# Tuning a minibinder against a YokE-like PH domain

The binder in this study covers a varied surface of a YokE-like PH domain-containing protein from Salinicoccus: the edge of a β-strand, the helix beside it, and a C-terminal tail rich in histidine and glutamine. The binder has 67 residues, arranged as two helices and two strands.

Target sequence: MHRKLKSLEDVELYKDEVIGPELVGTIEYEKDGEHSFYGAIIPTTHRLFVNIREADTVKHHPVEYKEITGITTENLLMVGNIIHIWIGNEIIISMKSVSDGKLDKFLNYLYKHRARRLRLDSDASISHTQHHDQQVV

Starting binder sequence: SRRARVRRLRRALRRALAARRRLRRRGEPMPVIVLKDANGNEIILFLDDEDTDEEIRARFERQLAAQ

The two are predicted to dock like this:
Amino acid sequence: MHRKLKSLEDVELYKDEVIGPELVGTIEYEKDGEHSFYGAIIPTTHRLFVNIREADTVKHHPVEYKEITGITTENLLMVGNIIHIWIGNEIIISMKSVSDGKLDKFLNYLYKHRARRLRLDSDASISHTQHHDQQVV
Amino acid sequence: SRRARVRRLRRALRRALAARRRLRRRGEPMPVIVLKDANGNEIILFLDDEDTDEEIRARFERQLAAQ
């Protein structure tokens, strides 16, 4: 297989779609049992791509930002970070052993562009001020 | 301890939901809640205007249980 996991060159992107910082590693998800594939999670200005290596191909799975309902992260000493991405009510995808630096870059980009994309989708009405409540405990 | 962490996170969620109710009375959305513990673990909840407090709490509890 010659296609790079981190590449979207084979995907028809929107004209103004810009690719952000990715995560690469083992992706785990549960649907009809537990699944584990080596892959990449790639945010863009418009959506999230989950790229999975399957045998001799790379499958590209776009996820609309509105479908992402939550994110959890865990810092495990000596292991690294685990990220869980909650898609709708049924799907959780996970990646382990994510470095602090890559996790921070990915999350900052994702959060910014998810918020912007959803705001742009609602601009057929009056723009609203967004509020963000962050509490450290 | 795990119980103290859970108690603090639940309290933080209650405060965030109370703040959300105040903003909604003014027509202001709260599109996201971010909860962090002392170790830097995060629970991020993306909210729609239609989400009820009960639904948000249920998602929080599912995400908390996954940690």
């Amino acid at each position: 297989m010659h296609r790079k996991l981190k590449s979207l060159e084979d995907v028809e992107l929107y004209k103004d779609e810009v690719i952000g910082p990715e995560l690469v590693g083992t992706i785990e998800y549960e649907k009809d049992g537990e699944h584990s594939f080596y892959g990449a999670i790639i945010p863009t200005t418009h959506r999230l791509f989950v790229n999975i290596r399957e045998a001799d191909t790379v499958k590209h799975h776009p996820v609309e930002y509105k479908e992402i309902t939550g994110i959890t992260t865990e810092n495990l000493l000596m292991v690294g970070n685990i990220i869980h991405i909650w898609i709708g009510n049924e799907i959780i995808i996970s990646m382990k052993s994510v470095s602090d630096g890559k996790l921070d870059k990915f999350l900052n980009y994702l959060y910014k562009h998810r918020a912007r994309r959803l705001r742009l989708d609602s601009d057929a009405s009056i723009s609203h001020t967004q509020h963000h409540d962050q509490q450290v405990v | 301890s795990r119980r103290a962490r859970v108690r603090r996170l639940r309290r933080a969620l209650r405060r965030a939901l109370a703040a959300r109710r105040r903003l909604r009375r003014r027509g202001e959305p709260m599109p996201v809640i971010v909860l962090k513990d002392a170790n830097g673990n995060e629970i991020i909840l993306f909210l729609d205007d239609e989400d009820t407090d009960e639904e948000i709490r249920a998602r929080f509890e599912r995400q908390l249980a996954a940690q």

All structures and effects described here come from computation, and none has been checked by experiment.

In the starting complex, the binder's second strand pairs with the target's strand edge, with binder residues E42, I44 and F46 making backbone hydrogen bonds to target T73, I71 and T69, respectively. The ring of F46 also reaches Y111 and R114 on the target helix. The binder's first strand pairs with the target tail, flanked by its first helix, while its second helix lies over target W86. Each mutant is compared with the baseline, the best design obtained up to that point.

## The borders of the interface and the second helix

The triple mutation L9F/E28K/N41E is predicted to destabilize the complex. In the binder's first helix, L9 rests against target V137, and in the following loop E28 forms a hydrogen bond with target H131. Neither F9 nor K28 finds a lasting partner. On the second strand, E41 behaves like the asparagine it replaces, touching target E74 and bonding to the backbone of N75, although it puts an acid beside an acid. Either the looser hold on the tail or this repulsion could be responsible. The starting design remains the baseline.

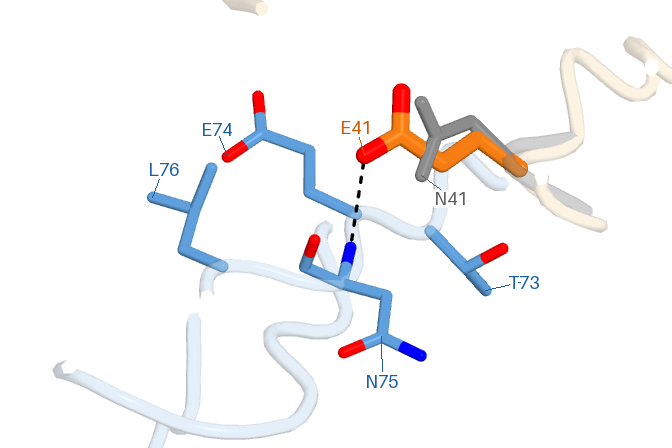
The N41E mutation, with the old side chain in gray, the new one in orange, and target T73, E74, N75 and L76 in blue. The close-ups each come from a single predicted structure, whose polar contacts are dashed; some don't hold up in repeat predictions, and the text doesn't count them.

Q63K, in the binder's second helix, is also predicted to be destabilizing. The glutamine lies against target W86 and forms a hydrogen bond with the backbone of target I71. Lysine fits against target G70, T72 and W86 but does not make that bond. In this setting, exchanging a bonded amide for a charge without a partner probably costs more than the packing returns. The mutation is discarded.

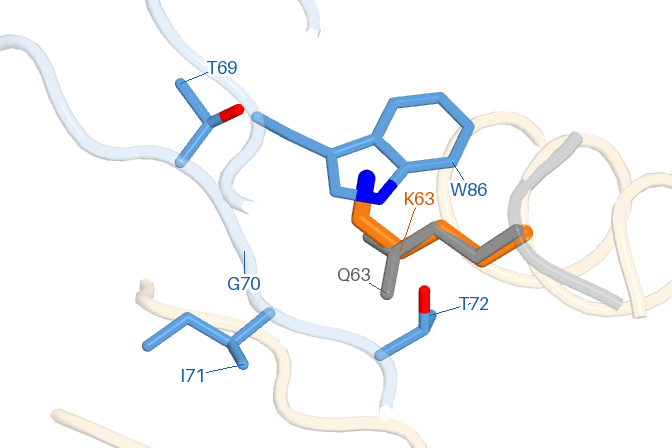
Q63K beside target T69, G70, I71, T72 and W86.

Changing the binder's C-terminal residue, Q67T, is predicted to stabilize the complex. Q67 lies across target T72 and E74 and bonds to the backbone of T73, whereas the shorter threonine only grazes T72 and E74. Binder V34 also loses its contact with target H132. These losses do not explain the improvement. Q67T enters the baseline.

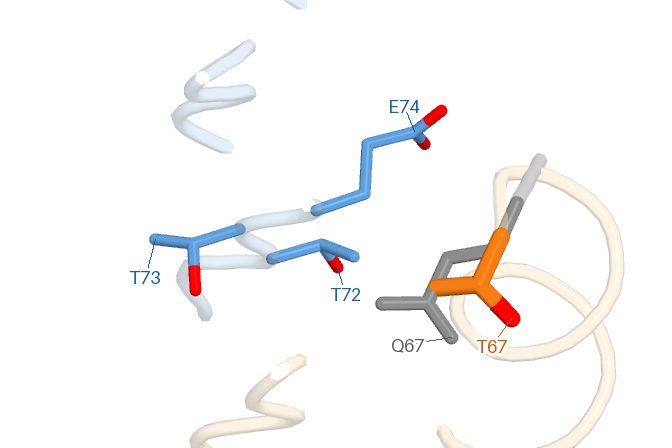
Q67T near target T72, T73 and E74.

On this new baseline, Q63K is predicted to destabilize the complex severely. The glutamine now bonds to target T72 as well as to the I71 backbone, and lysine again offers only packing against target G70, T72 and W86. Binder I43 gains a contact with target T72, but binder R59 loses its bond to the backbone of target T69. The larger penalty may reflect the greater loss of polar interactions. Q63 is retained.

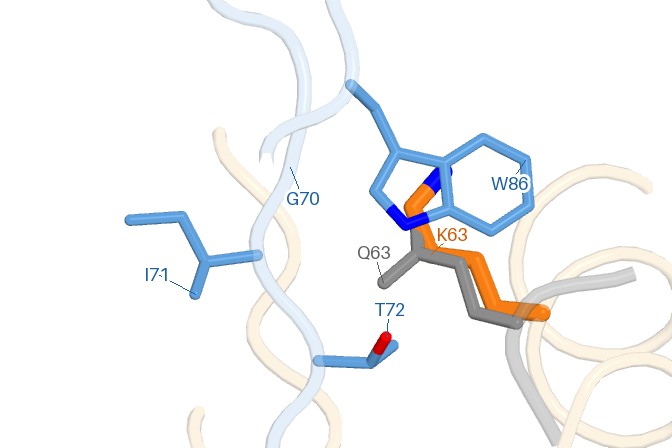
Q63K with target G70, I71, T72 and W86.

## The tail and the paired strands

P31H leaves predicted stability essentially unchanged. This position lies in the loop leading into the binder's first strand, where proline and histidine both rest against target Q130. The imidazole ring could form hydrogen bonds but acquires none, which is consistent with a neutral result. The baseline keeps its proline.

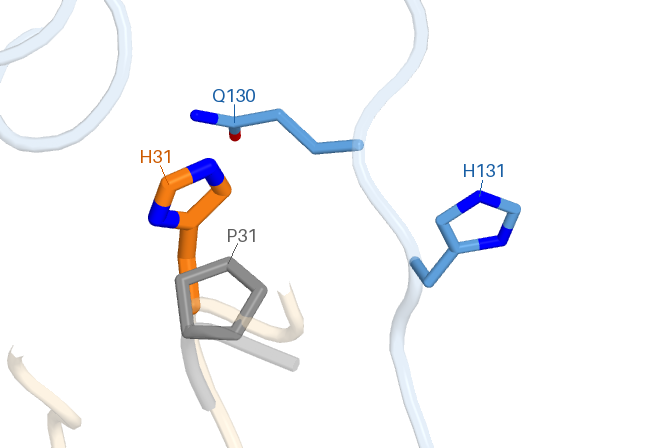
P31H next to target Q130 and H131.

For K36Q/D37A/I44F, the prediction is a strongly destabilized complex. K36, in the binder's first strand, pairs through its backbone with target Q135 and V137 and lies against V136; Q36 retains only glancing contact with them. Binder position 37 has little contact with the tail as either aspartate or alanine. On the second strand, F44 preserves the backbone pairing and packing with target I71 but lacks isoleucine's contact with target Y111.

A side-chain substitution can thus accompany the loss of backbone bonds, presumably by shifting the strand. Since both strands change together, the penalty cannot be assigned to either, and none of the mutations is kept.

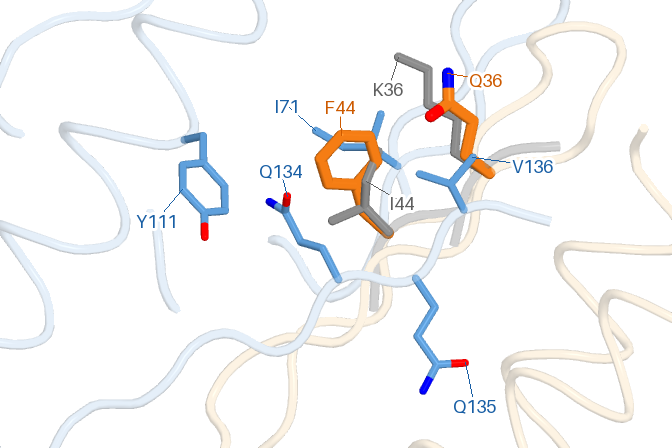
I44F and K36Q among target I71, Y111, Q134, Q135 and V136.

R15K/I33R/I43M is likewise predicted to be highly destabilizing. In the baseline, all three residues make only marginal contact: binder R15 with target D133 and Q135, binder I33 with D133, and binder I43 with target I71 and T72. The mutant cannot be placed reliably on the target, so there are no new contacts to interpret. β-branched isoleucine favors strands, and replacing one in each strand may disturb the binder's own fold, but this is conjecture. The baseline stands.

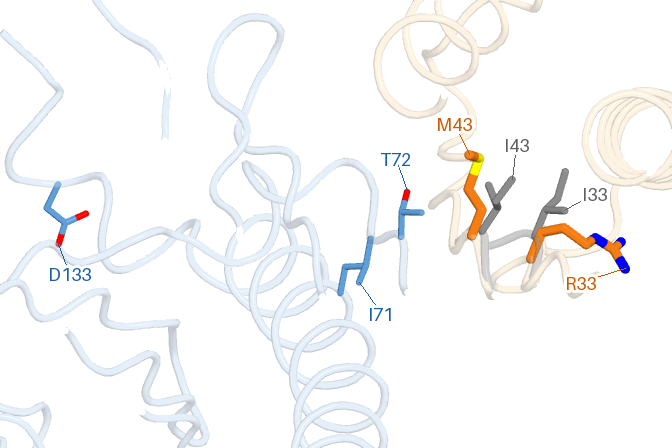
I43M and I33R with target I71, T72 and D133.

Combining R8F/P31L/R59N produces a large predicted loss of stability. In the binder's first helix, F8 keeps arginine's contact with target V137 and adds V136. In the second helix, N59 preserves the bond to the backbone of target T69. The loop residue changes partners, with P31 touching target Q130 in the tail and L31 touching A115 in the target helix. Nothing in these contacts clearly accounts for so large an effect, and the mutant is set aside.

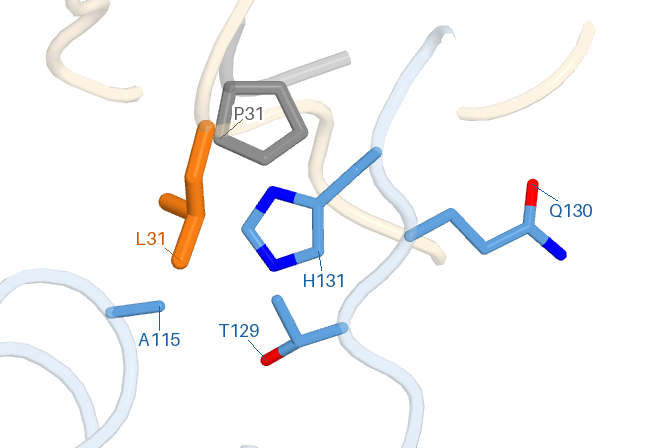
P31L among target A115, T129, Q130 and H131.

L23D makes no appreciable difference to the predicted stability of the complex. The leucine, in the binder's first helix, leans on target H131, which the shorter aspartate scarcely reaches. This suggests that the hydrophobic contact contributes little. Leucine stays in the baseline.

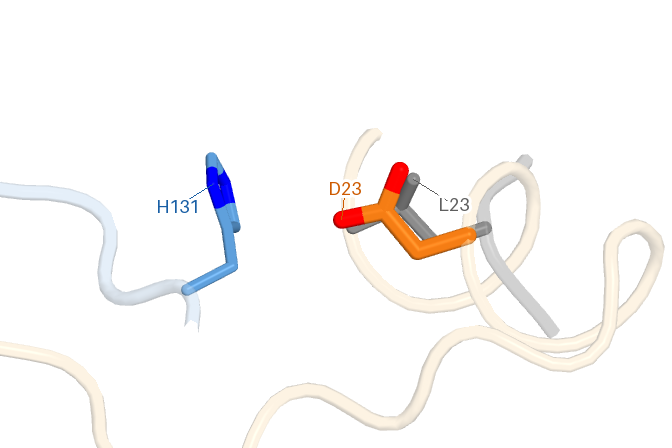
L23D opposite target H131.

The charge reversal E42K, on the binder's second strand, is predicted to stabilize the complex. Both residues bond to target T73 through their backbone, so the strand pairing is unaltered. Nearby, binder Q63 exchanges its hydrogen bond to target T72 for a packing contact. The lysine gains no direct partner, but a positive charge may suit a region containing target E74 and D104 better than a negative one. E42K is carried forward with Q67T.

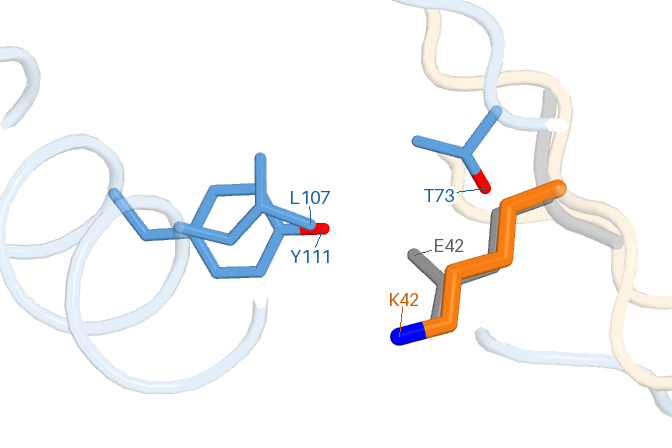
E42K with target T73, L107 and Y111.

## Around target W86 and the binder loop

In the E42K/Q67T background, Q63K is predicted to be roughly neutral. Glutamine bonds to the backbone of target I71 and touches T72 and W86. Lysine once more gives up the bond and settles against target G70, T72 and W86, while binder R59 loses its bond to target T69. Similar changes accompanied the earlier penalties, so the contacts do not explain the tolerance here; the cost appears to depend on the surrounding sequence. The mutation is not adopted.

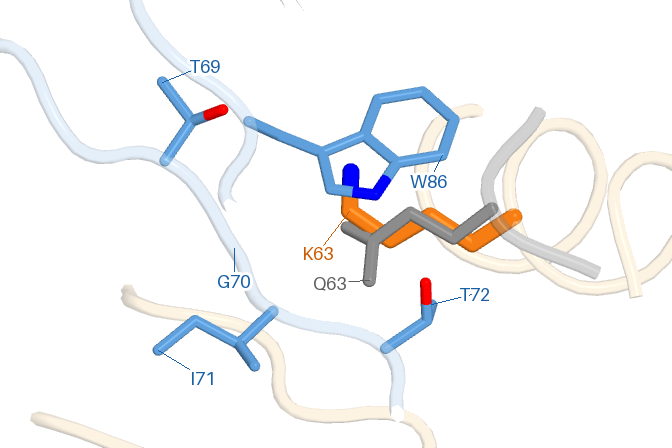
Q63K and the neighboring target residues T69, G70, I71, T72 and W86.

With P29T, the complex is predicted to be about as stable as before. The proline in this binder loop touches target T129, whereas threonine has no persistent contact. As at binder position 23, a contact with the early part of the tail seems dispensable. The baseline is unchanged.

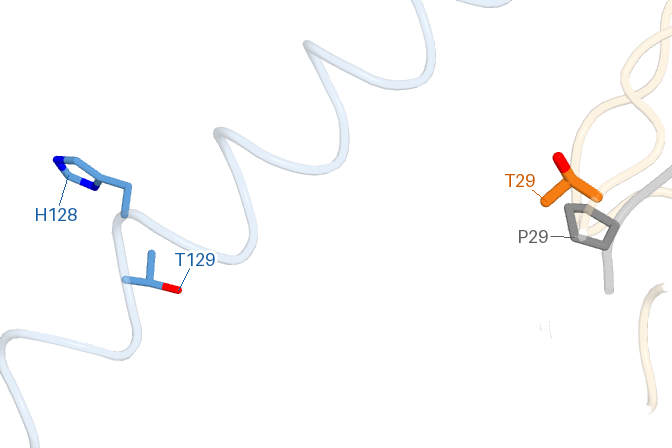
P29T near target H128 and T129.

V34K/D37Y/R62M is predicted to destabilize the complex. Binder V34 lies against target Q134 and pairs with the backbone of Q135, while K34 abandons both for target Y111. Binder Y37 loses the faint contact that aspartate makes with target V137, and binder M62 only brushes target W86, where arginine sits closely. Weakened pairing between the first strand and the tail is a plausible cause, although the three effects cannot be separated. The mutant is dropped.

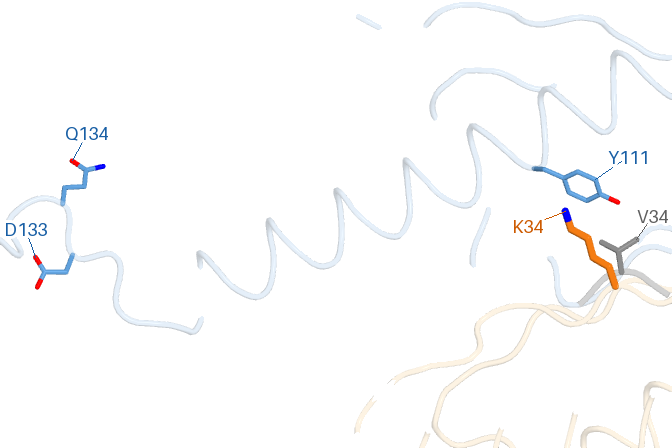
V34K with target Y111, D133 and Q134.

The combination P31D/L45N/R62A is predicted to stabilize the complex. Where binder P31 touches target H131, D31 rests on target A115, forms a salt bridge with R119 and makes a hydrogen bond to H128. A short acidic side chain is well suited to these basic and polar neighbors. Binder position 45 stays at the fringe, near target T69 and now G70, and A62 gives up the contact with target W86.

Elsewhere, binder K42 gains a salt bridge with target D104 and binder A16 meets target D133, while binder R59 and Q63 lose their bonds to the target backbone. The new charge pairs are an attractive explanation, but no mutant isolates P31D. All three mutations join the baseline.

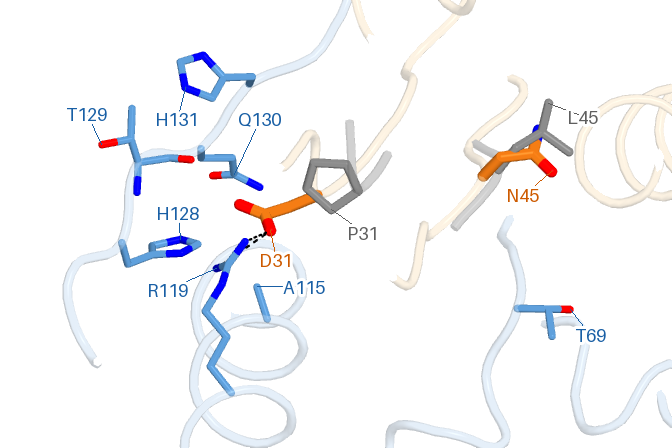
P31D and L45N with target T69, A115, R119 and H128 through H131.

## The ends of the first strand

V32T is predicted to destabilize the complex sharply. Binder V32 nestles against target Y111 and H132. Threonine has nearly the same shape, with a hydroxyl in place of a methyl group, yet it loses both contacts and instead pairs with the backbone of target D133. Binder D31 also parts from target A115 and R119, and binder V34 from Y111, although binder T67 gains a contact with target E74. A nonpolar residue at position 32 probably holds this whole segment against the target helix. Valine is retained.

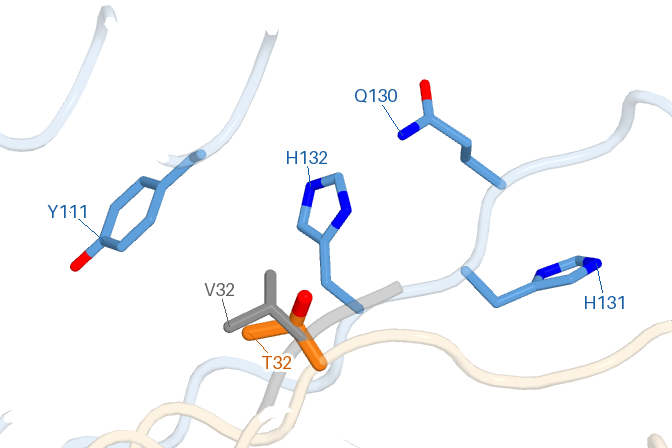
V32T beside target Y111, Q130, H131 and H132.

A38I, in the turn between the binder's strands, has little predicted effect on stability. Alanine is only just in contact with target V137, whereas isoleucine makes a backbone hydrogen bond to it. A bond to the very end of the target chain, which is likely to be mobile, may be worth little. The mutation is not kept.

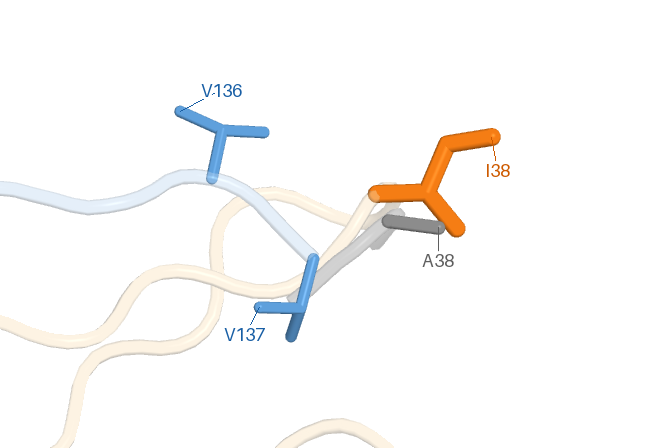
A38I next to target V136 and V137.

## The interface as a whole

The best design carries P31D/E42K/L45N/R62A/Q67T. It is predicted to form a much more stable complex than the starting binder, and its interface is modelled with confidence.

Final binder sequence: SRRARVRRLRRALRRALAARRRLRRRGEPMDVIVLKDANGNKIINFLDDEDTDEEIRARFEAQLAAT

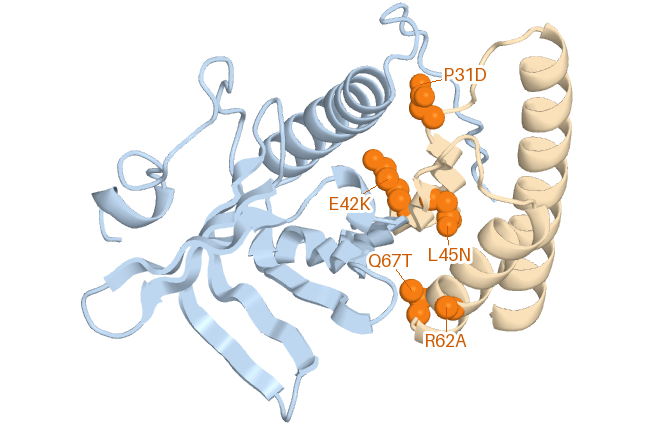
The final complex, with the target in pale blue, the binder in pale orange, and side chains that differ from the start as orange spheres.

The predictions favor a binder that pairs one strand with the target edge from T69 to T73 and another with the tail around D133 to Q135. Between them, the nonpolar binder residues V32, V34, I44 and F46 gather around target Y111. The evidence for a hydrophobic side chain is most direct at position 32. V34, I44 and the tail-pairing K36 are changed only in combinations, and the role of F46 is inferred from its contacts alone.

Around this center, the predictions favor complementary charges: lysine at binder position 42 near target D104 and, less certainly, aspartate at position 31 near target R119. Binder Q63 and A66 cover target W86, and threonine is preferred to glutamine at position 67. Binder positions 23, 29 and 38 tolerate the substitutions tried without benefit.

The changes to avoid, according to the models, are a polar residue at binder position 32, combinations that loosen the pairing with the tail or replace the strand isoleucines, and lysine at position 63, which is neutral at best.